# Shaping a minibinder against a bacterial acetyltransferase

The surface covered by this binder lay near the N-terminus of a bacterial GNAT family acetyltransferase, along helical stretches and nearby loops that mixed small, nonpolar and charged side chains. The binder, 78 residues long, met it mainly with its first two helices.

Target sequence: MNANILIRQFDAGNDTPSVTALWRAVLGYGAPHNEPAFVIEKKLEVHDGLFFVAECDGAVVGTVMAGYDGHRGWIYSLAVKSDVRGKGIGLRLVRHAEAALARAGCVKVNLQVVETNKGVVEFYRKAGYAVEPRISMGKLLKNERGQARSY

Starting binder: MKLTKKQLKNIQLGLKFMAEAIERGYERQAKIYFRSIAKQFKSKTKKEALEKLKENLKHPKLTEEQKKYIELALKFFS

Backbone model:
Amino acid sequence: MNANILIRQFDAGNDTPSVTALWRAVLGYGAPHNEPAFVIEKKLEVHDGLFFVAECDGAVVGTVMAGYDGHRGWIYSLAVKSDVRGKGIGLRLVRHAEAALARAGCVKVNLQVVETNKGVVEFYRKAGYAVEPRISMGKLLKNERGQARSY
Amino acid sequence: MKLTKKQLKNIQLGLKFMAEAIERGYERQAKIYFRSIAKQFKSKTKKEALEKLKENLKHPKLTEEQKKYIELALKFFS
């Protein structure tokens, strides 16, 4: 089931269009701050190397991002092409991200899932994650010039 | 220039997303996709990448939609 899958770091020059297509198809990014090109640019500006792709026969079939803020690790933007699901690619991406976070000194990894997405919740439960009773709160910040977004 | 199958796929997708960004007025996004296209040509400057796009307008396997995307890039980034 795992033949011909390579997990490697994201390469902006070679992967950006393919990851954009994948995220639009799988993650449904539509808000300006979630537009794939913007998300990718901002992640690369962090310079942490925690952005990975799964490659099958030379084609990008999955992604995962991770982040470490010195207190907790975070996993986000996990995506796997629908036509290659059921081959364990999602779990392999998560394990790769966890190993990278552990090497950075992280001891606990958090993530967020849309409450109604029971399939993704069960995926992470099988991967060893526990649902924690927390209220998610967010706020859009303006930049120093008073602009809410830059496009 | 001889492009691999993977490079051609990346250019085709990049052109589509770049053109979409241009049409929406999203200049920063358009520049991101243009840089990805330029990398496929191994171009070091904007001028070099634009010249290689211009050369590809005559490619026999390009669709009319893809030629339109290239023309849009030439106009926008000139």

Every structure and outcome here was computed, and none was confirmed by experiment. Each candidate was built on the current lead, initially the starting binder, and compared with it. Mutations always refer to the binder.

## 1. Q40->N

Q40, on the binder's second helix, hydrogen-bonded to target N14 and the backbone of G13. With Q40->N, the binder was predicted to bind about as well, so the lead stayed. The shorter amide kept only the G13 bond, while binder N10 gained contacts nearby, perhaps compensating.

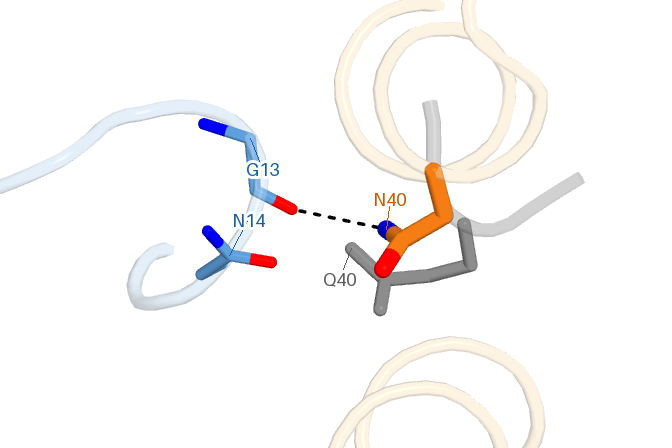
Q40->N beside target G13 and N14, with the old side chain gray, the new one orange and target residues blue. In every panel, a dashed line is a polar contact in that particular model; the description keeps to bonds found in a majority of the models.

## 2. E20->Y

E20, on the first helix, formed a salt bridge with target R24. Predicted target engagement fell sharply with E20->Y. The candidate had no reliable pose to inspect, but tyrosine's bulk and lack of negative charge were plausible causes.

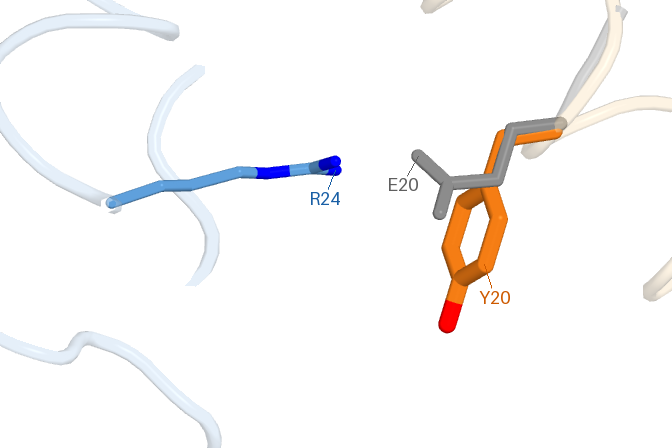
E20->Y overlaid on the lead's pose, near target R24.

## 3. R28->L, I32->N and Y33->F

On the second helix, R28 paired with target E41 and E45, I32 rested against A37 and E41, and Y33 touched T16, T20 and A37, hydrogen-bonding to T20. Together, the mutations hurt predicted binding and left the pose uncertain. A charge, a nonpolar side chain and a hydroxyl disappeared at once, so none could be blamed individually.

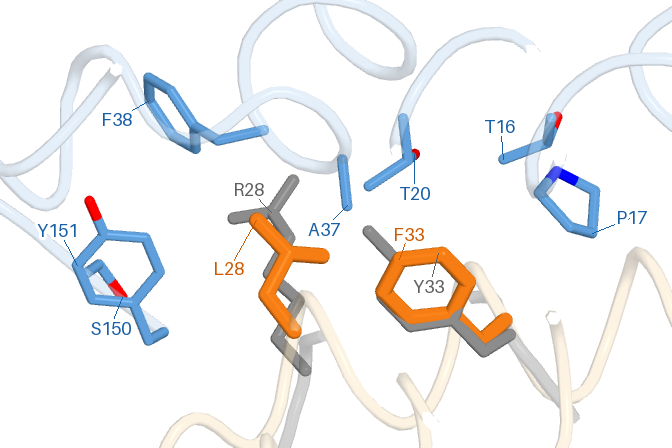
Y33->F and R28->L, with target T16, T20, A37 and F38 among the residues drawn.

## 4. L13->F, E20->R and Q40->Y

L13 lay against target P17, E20 paired with target R24, and Q40 bonded to target G13 and N14. This combination strongly disfavored binding in the model, and no dependable pose emerged. Facing one arginine with another may have caused repulsion, though either new ring could also have crowded the interface.

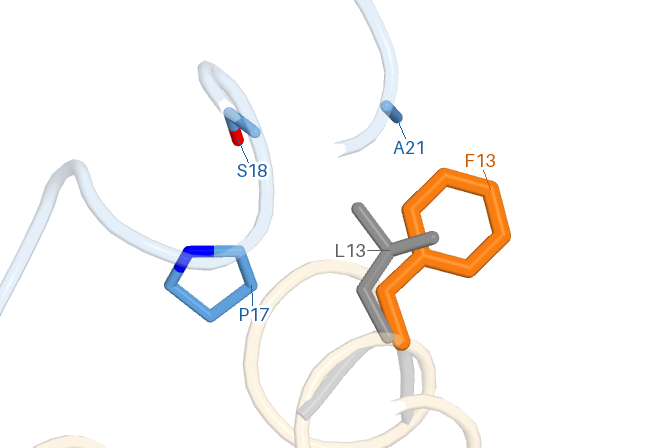
L13->F overlaid on the lead's pose, near target P17, S18 and A21.

## 5. K39->R and Q40->N

K39 formed a salt bridge with target D11 and touched G13, while Q40 bonded to target G13 and N14. The variant was expected to bind about the same, and was not kept. R39 touched G13 without the salt bridge, and N40 only grazed the target, suggesting that these polar links contributed little.

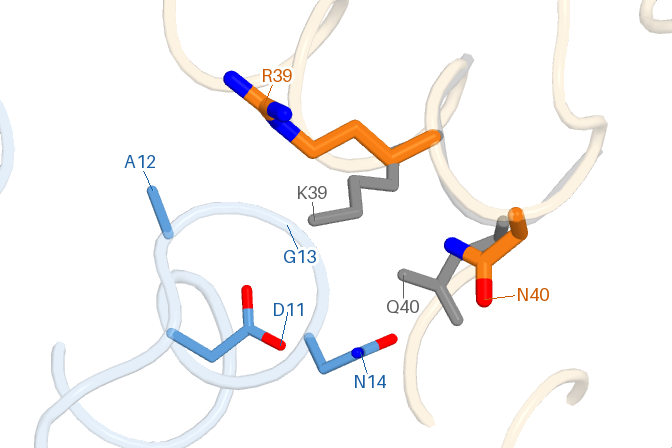
K39->R and Q40->N beside target D11, A12, G13 and N14.

## 6. F17->A and Q40->R

F17, on the first helix, covered target P17, T20, A21 and R24, while Q40 bonded to target G13 and N14. Modelled engagement dropped far below the lead's, with no trustworthy pose. Losing the ring probably left a patch uncovered, although the added arginine may have contributed.

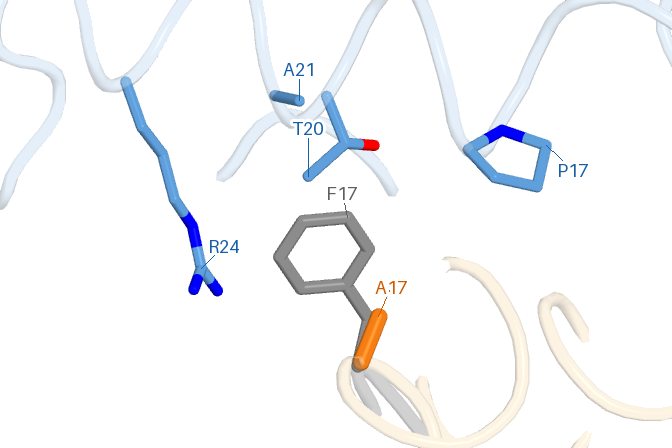
F17->A overlaid on the lead's pose, near target P17, T20, A21 and R24.

## 7. E20->Q

This candidate put an amide in place of the carboxylate that paired with target R24. The mutation hurt predicted binding, and the pose became uncertain. Glutamine is nearly glutamate's size, so this result and the tyrosine one together suggested that the negative charge mattered.

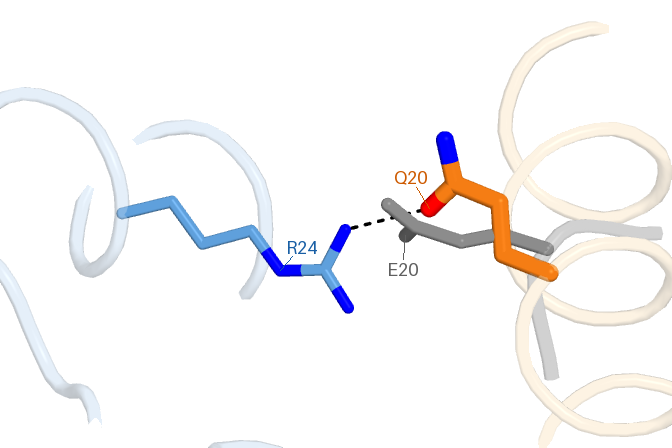
E20->Q beside target R24.

## 8. Q29->F

Q29, early in the second helix, touched target E35 and A37. Applied to the current lead, Q29->F favored predicted binding, and the candidate took over. The ring kept both contacts and reached target P32, F38 and Y151, probably burying more nonpolar surface. Binder Y33 also gained a hydrogen bond to the backbone of target A37.

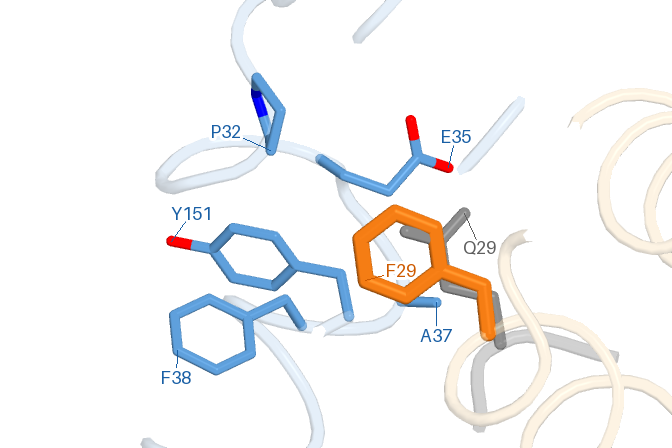
Q29->F among target P32, E35, A37, F38 and Y151.

## 9. K6->Q and K39->L

K6, on the first helix, formed a salt bridge with target E55, and K39 touched target G13. The variant was predicted to bind better and became the current lead. Q6 settled against target G58 and A59, while L39 covered A12 and G13. Uncharged side chains may have suited these small residues, but neither mutation was tested alone.

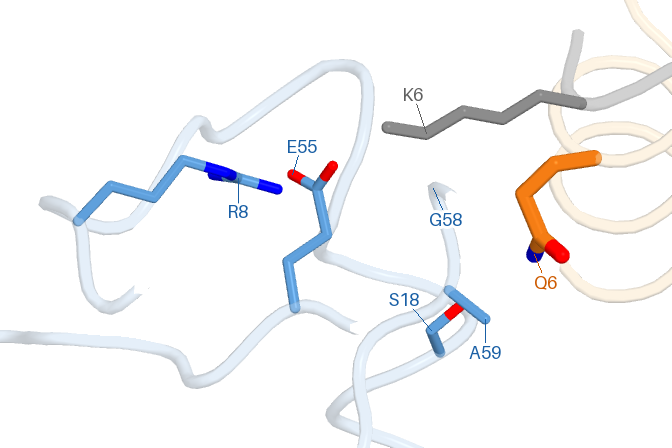
K6->Q with target R8, S18, E55, G58 and A59.

## 10. F29->L

In the current lead, F29 contacted target P32, E35, F38 and Y151. Computed engagement was reduced by F29->L. Leucine touched E35, A37 and F38 but missed P32 and Y151, and binder Y33 lost its bond to target A37. Being nonpolar was apparently not enough without the ring's reach.

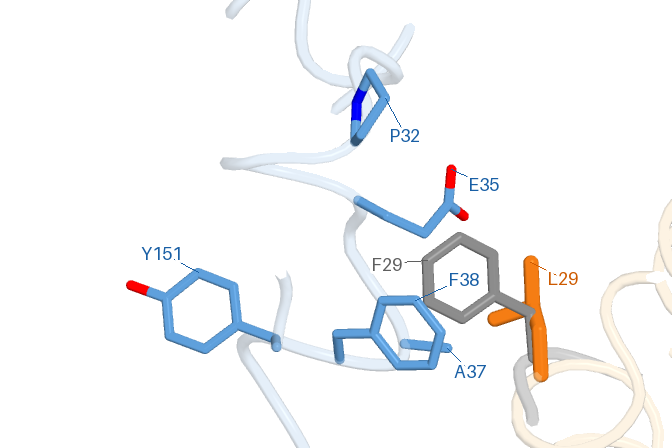
F29->L among target P32, E35, A37, F38 and Y151.

## 11. Q40->L

Q40 now rested on target G13 and hydrogen-bonded to its backbone. Q40->L helped predicted binding and was carried forward. Leucine kept the G13 contact without the hydrogen bond. Glycine's exposed backbone may have suited a nonpolar cover, though the contacts alone did not explain the gain.

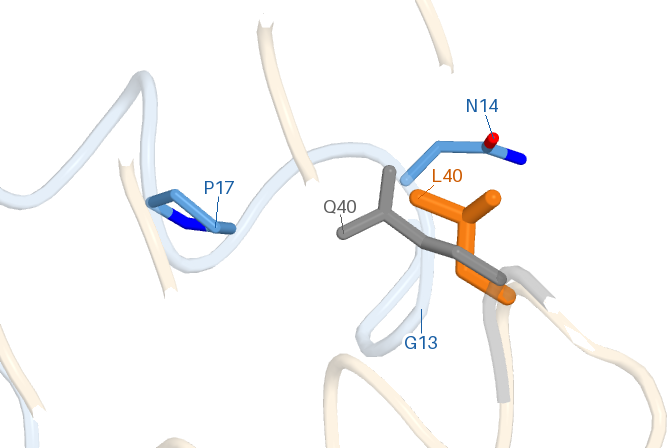
Q40->L beside target G13, N14 and P17.

## 12. S36->D

S36, on the second helix, hydrogen-bonded to the backbone of target A12 and G13 and touched T16. The model strongly disfavored binding with S36->D. Aspartate bonded to T16 instead, and binder L39 lost contact with target A12. Serine can donate a hydrogen bond to backbone carbonyls, whereas charged aspartate cannot and was probably costly to bury.

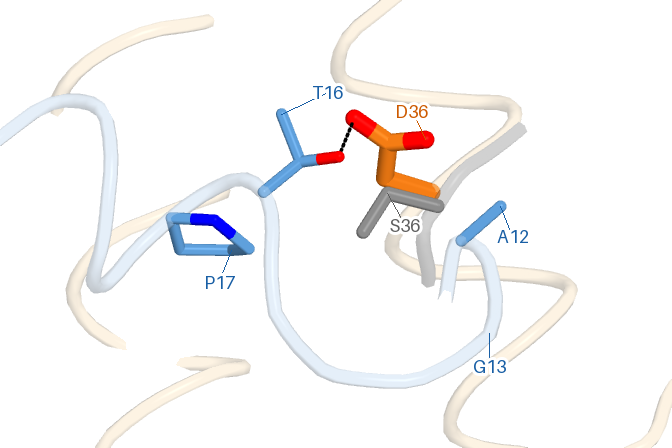
S36->D beside target A12, G13, T16 and P17.

## 13. I32->V, K42->G and N56->L

I32 leaned on target A37 and E41, while binder K42, in a loop, and N56, on the third helix, made no lasting target contact. This variant was expected to bind better and became the current lead.

V32 kept both contacts, and the other two positions still made none. Binder R28 gained packing against target E41 and binder F29 against target A37, while binder R35 lost its salt bridge to E41. The helix may have settled differently, but no single mutation could be credited.

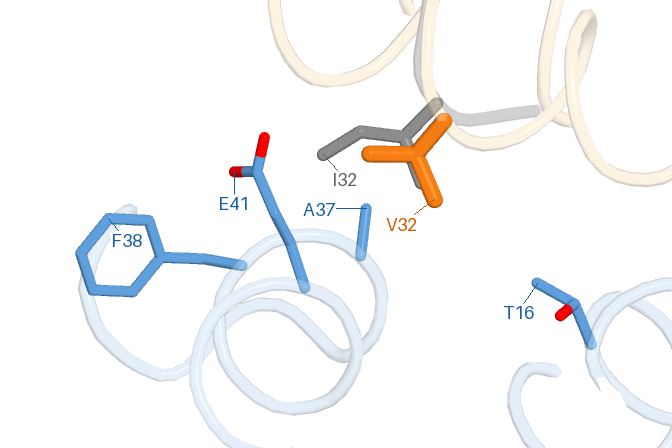
I32->V beside target T16, A37, F38 and E41.

## 14. F17->N, F29->L and L39->A

F17 covered target P17, T20, A21 and R24, F29 met P32, E35, A37 and F38, and L39 lay over A12 and G13. Predicted engagement fell steeply, leaving no credible pose. Shrinking all three side chains likely removed too much nonpolar packing.

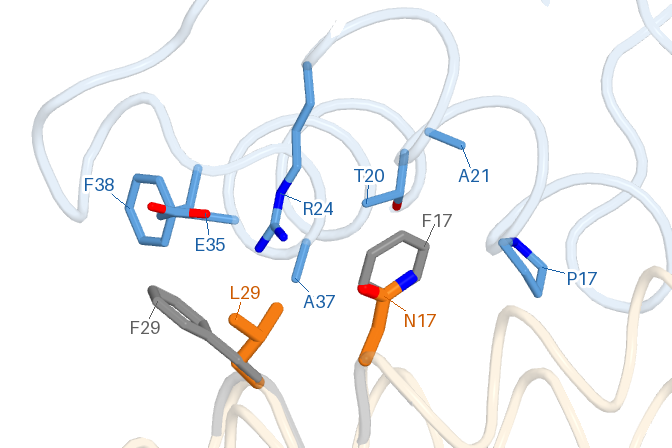
F29->L and F17->N overlaid on the lead's pose, near target P17, T20, A21, R24, E35, A37 and F38.

## 15. F29->L and L39->P

F29 spanned target P32, E35, A37 and F38, and L39 covered A12 and G13. The pair hurt modelled binding. L29 kept only E35 and F38, and P39 only G13. Proline may have strained the helix, but F29->L alone had already been unfavorable in an earlier lead.

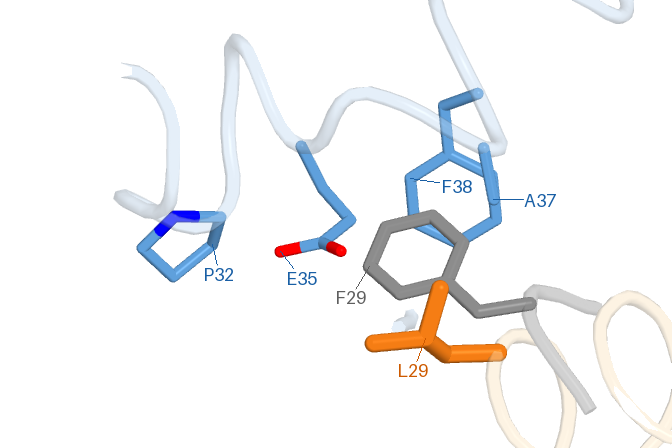
F29->L among target P32, E35, A37 and F38.

## 16. R24->K

Binder R24, on the first helix, sat close to the target's own R24, a meeting of like charges. R24->K was predicted to be roughly neutral for binding and was not kept. Lysine made no persistent target contact, suggesting that the repulsion had cost little.

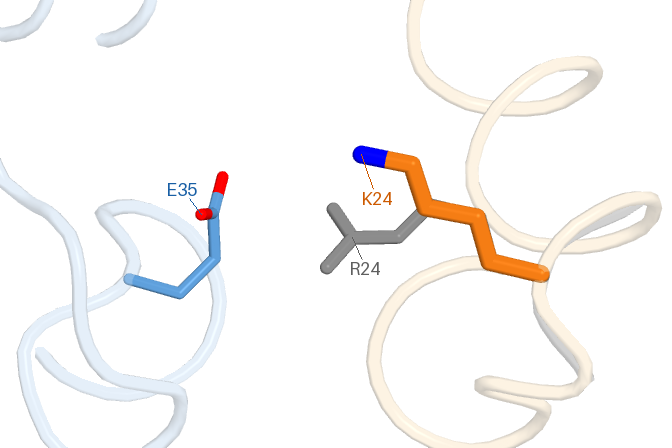
R24->K with target E35.

## 17. F17->R, F29->L and L39->I

F17 lay across target P17, T20, A21 and R24, F29 across P32, E35, A37 and F38, and L39 over A12 and G13. The variant was predicted to bind far worse and had no convincing pose. Arginine probably made a poor cover for a patch bordered by target R24, although its effect was not isolated.

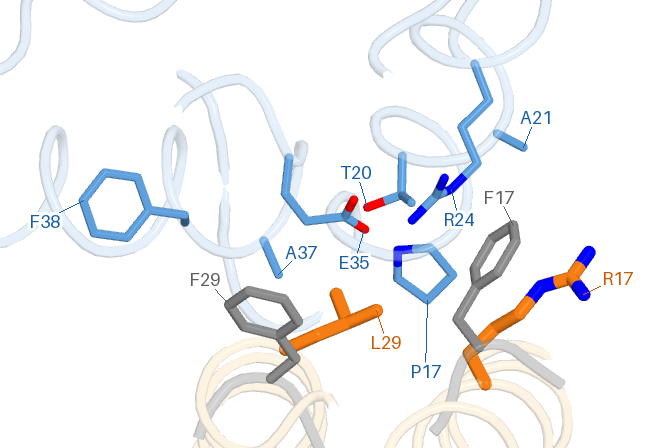
F29->L and F17->R overlaid on the lead's pose, near target P17, T20, A21, R24, E35, A37 and F38.

## What this target wants from a binder

Candidate 13 was the best overall, with a confidently modelled interface and far better predicted binding than the start. It carried K6->Q, Q29->F, I32->V, K39->L, Q40->L, K42->G and N56->L.

Final binder: MKLTKQQLKNIQLGLKFMAEAIERGYERFAKVYFRSIALLFGSKTKKEALEKLKELLKHPKLTEEQKKYIELALKFFS

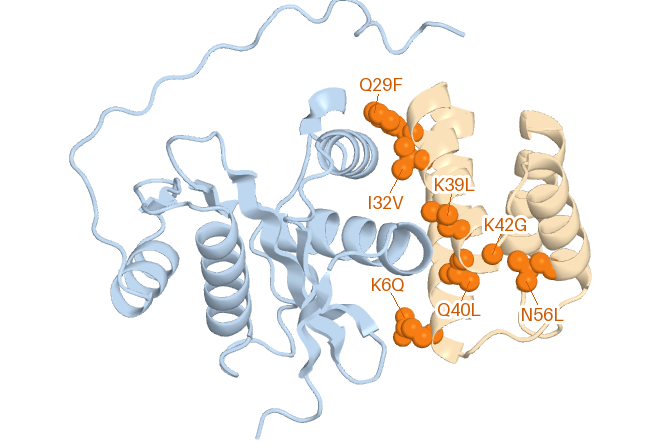
The final complex, with the target pale blue, the binder pale orange and side chains that differ from the start as orange spheres.

The predictions favored an aromatic ring at binder position 29, reaching target P32 and F38, a negative charge at 20 facing target R24, serine at 36 against the target's A12 and G13 backbone, and leucine at 40 over target G13.

Evidence for the other positions came only from combined mutations. It supported keeping binder F17 over the patch around target P17 and A21, along with R28 near target E41, a nonpolar residue at 32, Y33 against target T20, and uncharged Q6 and L39.

The predictions argued against removing the charge at binder position 20, putting aspartate at 36, or trading away either phenylalanine. On this surface, they favored close nonpolar packing supported by a few well-placed polar contacts.